User: What surface does my minibinder cover on this YugN-like family protein from Paenibacillus?

Target: MIVENTGLDGLQSDLAYLDEAAEKVGFIRWQWEYYRATYDYKIEYNNSDYYLRINTRVVEGKLERPDTVLAIEAVYMGRATFPHGLEYESEIPAMVMKTANHKLTELKELLEA

Starting binder: GIIYPKATRIVMIREINAALIATRGAIAELENSPDDSTPARYAIESLWDEIGYLKLLKRSLQAQ

Model: It covers a patch of strands and neighboring loops, mostly through its second helix. There the target offers charged E33, R36, R53 and R57, nonpolar I2, and the rings of Y76, H84 and Y88. Nothing here is measured in a lab: structures and outcomes alike are computed.

User: What do R41F and S60A do to the binder?

Model: Both sit in helix 2, where R41 lies against target I2 and hydrogen-bonds to Y76, while S60 has no lasting contact. The pair is predicted to be advantageous and is carried forward. F41 rests on target I2, A74 and Y76. Covering that nonpolar patch may help, as may alanine's preference for helices, but neither mutation is tested alone.

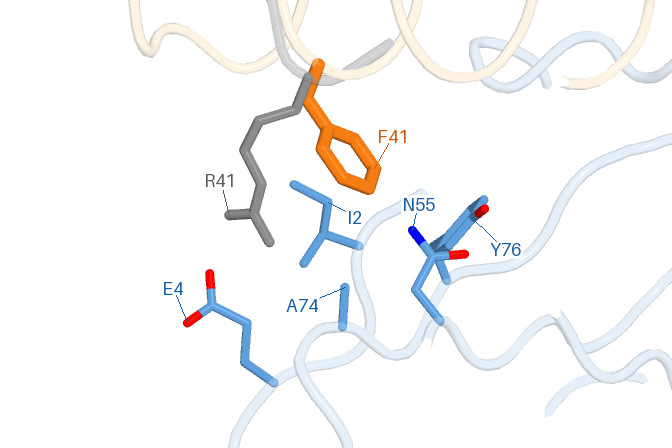
R41F is shown near target I2, A74 and Y76, with the old side chain gray, the new one orange and target residues blue. Only one of the repeated predictions is pictured each time, with dashes for its possible hydrogen bonds; some don't hold up in repeat predictions, and the text doesn't count them.

User: Building on that, how about F41K, E45W and L57R?

Model: Besides F41's patch, this alters E45, which forms a salt bridge with target R36 and hydrogen-bonds to N55 and Y76. Binder L57 has no regular partner. Predicted affinity falls sharply. The mutant cannot be placed reliably, so contacts offer no explanation.

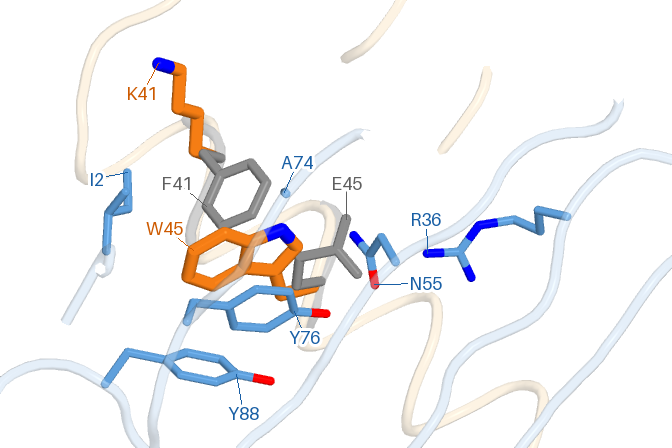
E45W and F41K are overlaid on the earlier pose, near target I2, R36 and Y76.

User: And F41M with R59A?

Model: F41 covers target I2, A74 and Y76, whereas R59 holds nothing steadily. This is computed to be strongly unfavorable. No dependable binding arrangement emerges, leaving the cause open.

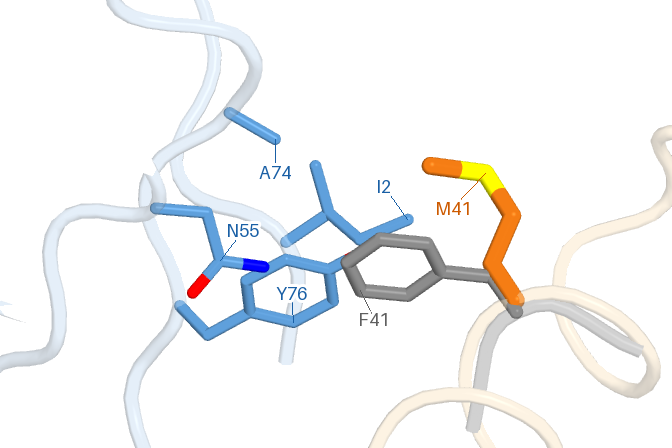
F41M appears beside target I2, A74 and Y76.

User: What if E45D is made alone?

Model: E45 pairs with target R36 and contacts N55, Y76 and Y88. Predicted affinity rises, and D45 joins the best design so far. The shorter acid pairs with target R53 instead and hydrogen-bonds to Y76 and Y88, suggesting that its reach suits this polar cluster better.

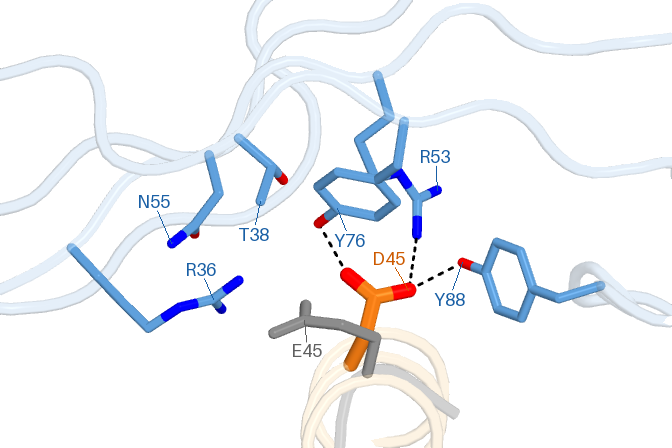
E45D is drawn among target R36, R53, Y76 and Y88.

User: How do W48Q and I51N fare?

Model: In helix 2, W48 spreads across target Q31, E33, Y35 and R36, while I51 only grazes Q31 and E33. The mutant is predicted to be damaging. Q48 retains just R36, and N51 stays peripheral, so losing the broad ring is the likelier cause.

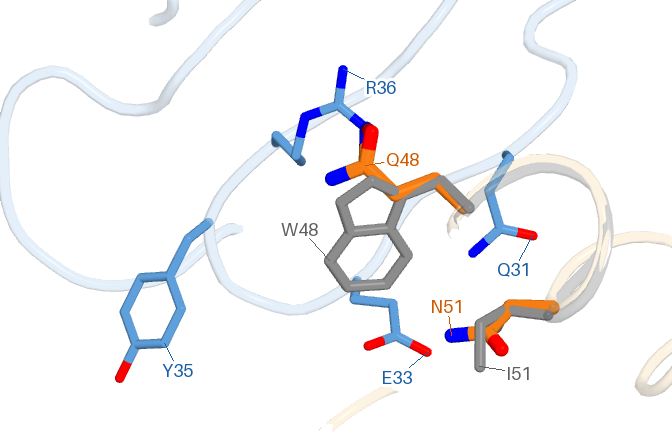
W48Q and I51N are shown with target Q31, E33, Y35 and R36.

User: What about E50P?

Model: E50 leans on target H84 and hydrogen-bonds to it. Predicted affinity decreases greatly, and the binder's placement becomes uncertain. Proline lacks the backbone hydrogen that a helix needs, so it probably distorts the main binding helix.

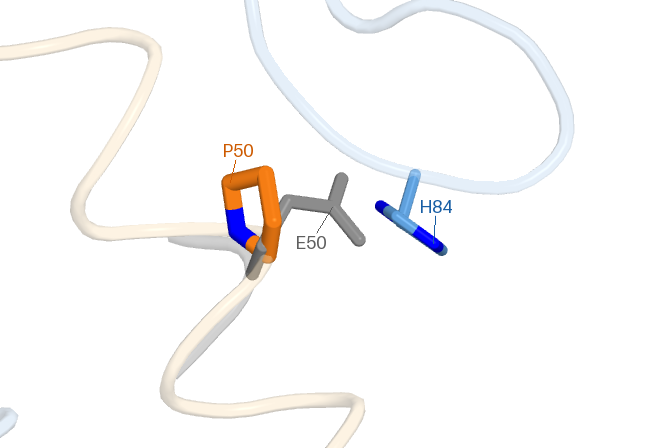
E50P appears next to target H84.

User: Suppose the mutations are D49E and L56Y?

Model: D49 bridges to target R53 and hydrogen-bonds to W30, which binder L56 also touches. The combination is computed to be highly unfavorable. E49 keeps the salt bridge, but binder positions 49, 53 and 56 all lose their hold on target W30. The larger side chains may fit poorly around that ring.

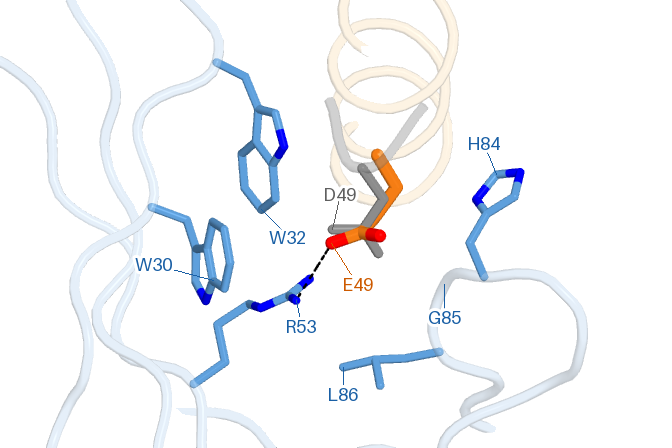
D49E is drawn with target W30, W32, R53 and G85.

User: What happens with D45L and K55T?

Model: D45 engages target R53, Y76 and Y88, while K55 bonds to E33 and the W32 backbone. Predicted affinity falls steeply. L45 still touches the tyrosines and T55 meets W32, but their salt bridges and hydrogen bonds vanish. Those combined losses plausibly outweigh the packing.

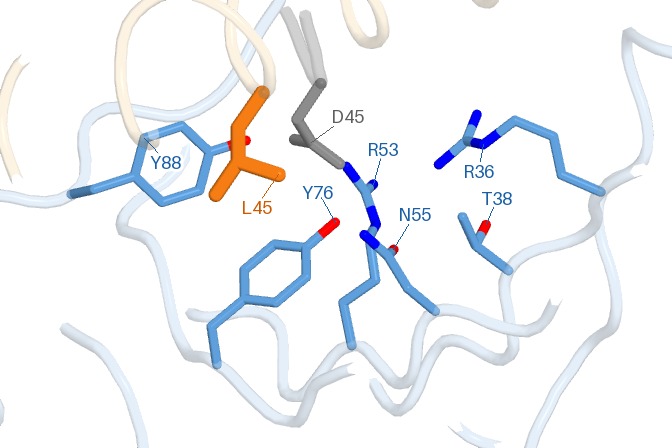
D45L sits among target R53, Y76 and Y88.

User: And R24S with E31I, in helix 1?

Model: R24 pairs with target E33, and E31 hydrogen-bonds to Y35. Replacing both is predicted to be very damaging. S24 finds no stable partner and I31 merely brushes target R36, suggesting that helix 1 supplies useful polar contacts.

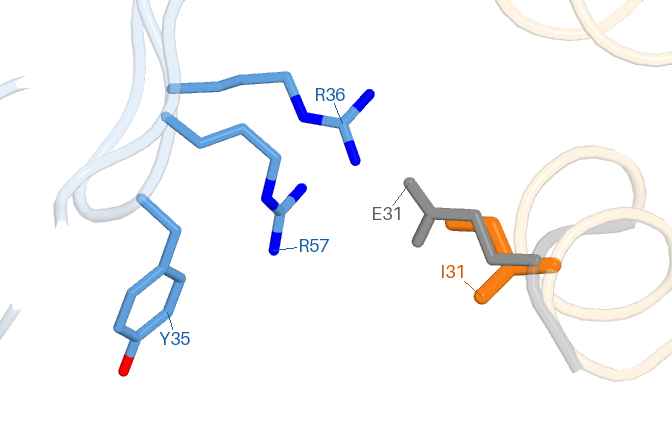
E31I is shown near target Y35, R36 and R57.

User: What do G52M and Y53R give?

Model: G52 lies just within reach of target W30 and Q31, and Y53 rests against W30 and H84. There is a large decrease in predicted affinity. The binder sits differently, with M52 on target I2, Y76 and Y88, and R53 paired with target E73 but near the like-charged R57. The original arrangement may lack room for methionine.

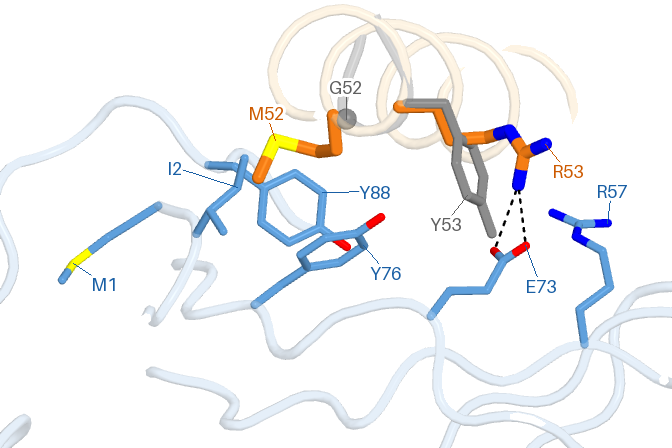
Y53R and G52M appear near target R57, E73 and Y76, with the old binder overlaid on the new pose.

User: Does I21K matter?

Model: I21, in helix 1, makes no persistent target contact. The mutation is predicted to be tolerated, with essentially no change, and is not kept. K21 also stays unengaged, which probably explains why.

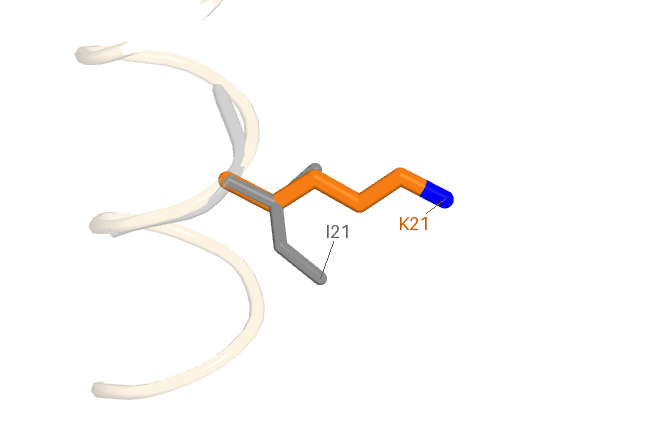
I21K is shown with no target residue close enough to draw.

User: How about F41L, Y42R and D49G together?

Model: F41 covers the nonpolar patch, Y42 touches target I2 and Y88 and bonds to the M1 and I2 backbone, and D49 holds W30 and R53. The trio is computed to be severely unfavorable. With no trustworthy placement for the mutant, the blame cannot be divided.

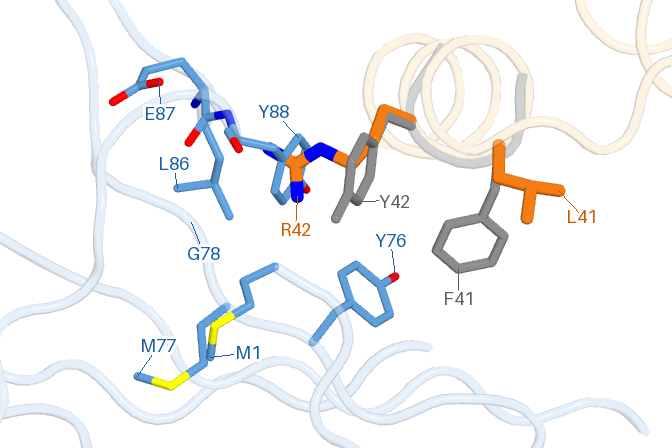
Y42R and F41L are superimposed on the earlier pose, near target M1, Y76 and Y88.

User: What does W48T do by itself?

Model: W48 spans target Q31, E33, Y35 and R36. Predicted affinity decreases. T48 scarcely reaches R36, and a new salt bridge from binder E31 to that arginine does not compensate. This isolated change supports a need for a broad side chain here.

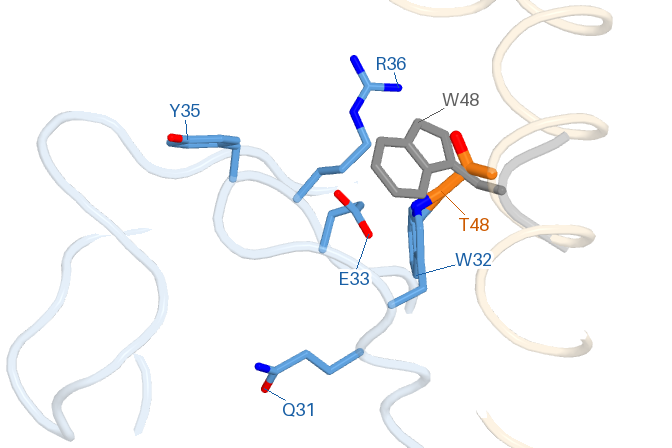
W48T is drawn against target Q31, E33, Y35 and R36.

User: And D49A with I51V?

Model: D49 bonds to target W30 and R53, while I51 skims Q31 and E33. Predicted affinity falls a long way, and the complex is too uncertain to read. Removing the acid seems a likelier cause than trimming isoleucine, though the two are not separated.

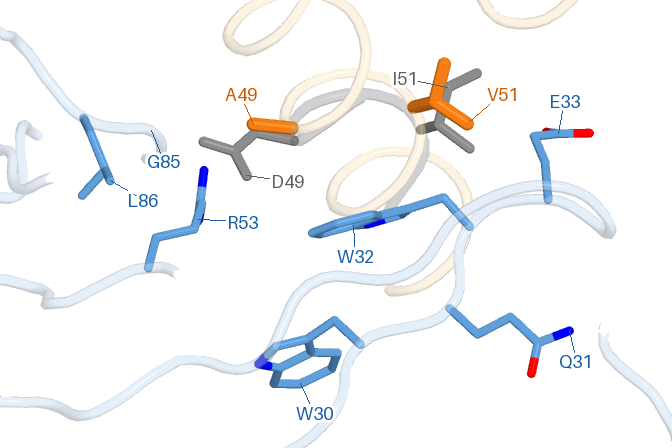
D49A and I51V appear with target W30, Q31, E33 and R53.

User: What comes of I27L, F41R and L56Q?

Model: I27, in helix 1, lightly touches target Y35; F41 covers I2, A74 and Y76; L56 rests on W30. The set is computed to be favorable and becomes the best design so far. L27 still grazes Y35, R41 keeps I2, and Q56 hardly meets W30. Meanwhile binder E31 gains a salt bridge to target R36, and Y42 trades its backbone bonds for packing against M1 and Y76. These shifts may explain the gain, but no single mutation can be credited.

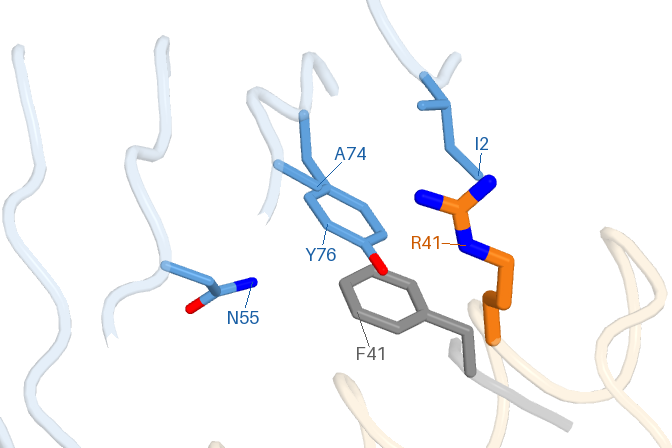
F41R is shown beside target I2, A74 and Y76.

User: From there, what about R41M and D45W?

Model: R41 touches target I2, and D45 bonds to R53, N55 and Y88. Predicted affinity holds about level, so neither mutation is adopted. M41 keeps I2, while W45 covers I2, A74, Y76 and Y88, perhaps replacing polar bonds with packing. Both residues appeared in earlier mutants predicted to be very damaging, so context seems to matter.

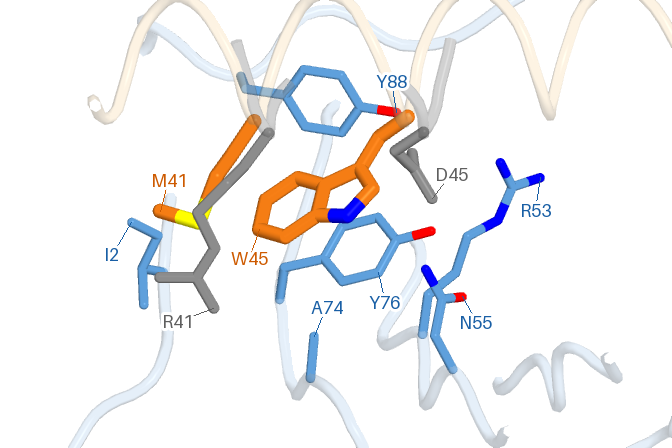
D45W and R41M are drawn among target I2, R53, Y76 and Y88.

User: How do E31R and R41E compare?

Model: E31 pairs with target R36 and R57, and R41 lies against I2. These charge reversals are predicted to be extremely damaging. No reliable arrangement is found, although repulsion between R31 and the target's arginines is a reasonable guess.

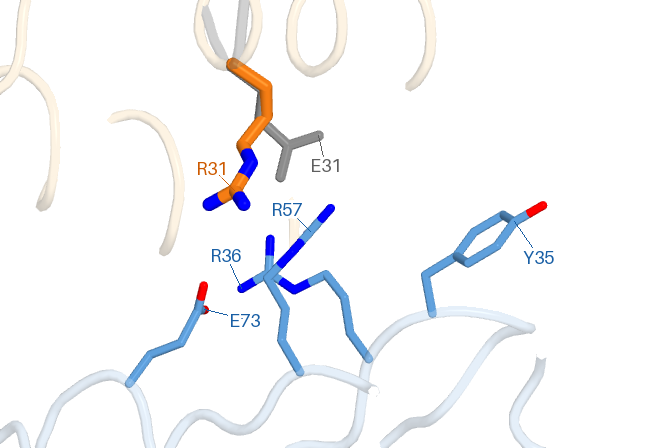
E31R appears near target Y35, R36 and R57.

User: And E31W with Y42M?

Model: E31 has those same arginine partners, and Y42 nestles among target M1, I2, Y76 and Y88. Predicted affinity falls substantially. W31 touches the arginines without balancing their charge, and M42 retains only M1 and Y88. Either loss could contribute.

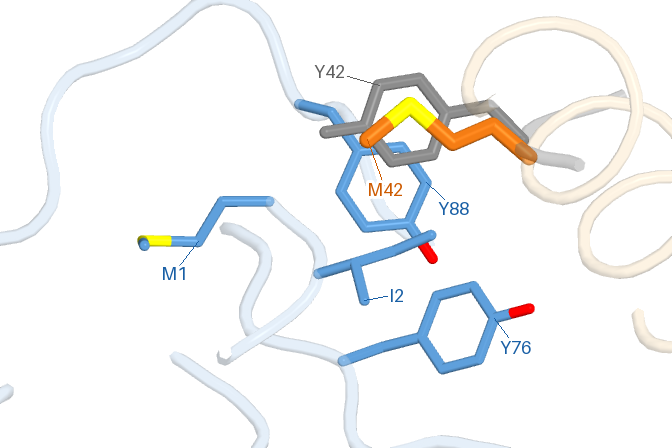
Y42M is shown with target M1, I2, Y76 and Y88.

User: Which design comes out best overall?

Model: The one carrying I27L, E45D, L56Q and S60A, with position 41 back to arginine. Its interface is confidently modelled, and its predicted affinity is far above the starting design's.

Final binder: GIIYPKATRIVMIREINAALIATRGALAELENSPDDSTPARYAIDSLWDEIGYLKQLKRALQAQ

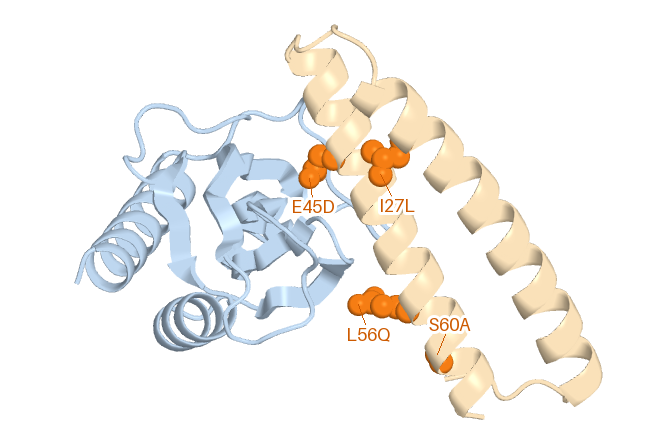
The final complex has the target pale blue, the binder pale orange and side chains that differ from the start as orange spheres.

User: So what does this target want from a binder?

Model: The predictions favor an unbroken helix presenting acids and aromatic rings. Binder D45 and D49 pair with target R53, W48 covers the stretch from Q31 to R36, Y42 fills the patch around I2 and Y88, and Y53 meets P83 and H84. Around them, binder E31 complements target R36 and R57, while R24 and K55 complement E33.

Binder position 41 accepts arginine, phenylalanine or methionine depending on context. Position 45 favors aspartate over glutamate, though tryptophan is tolerated alongside M41. The clearest things to avoid are proline at 50 and a small side chain at 48. Combined mutants also argue against replacing D49 or Y42, adding bulk at G52, and removing the charges at 24, 31 and 55.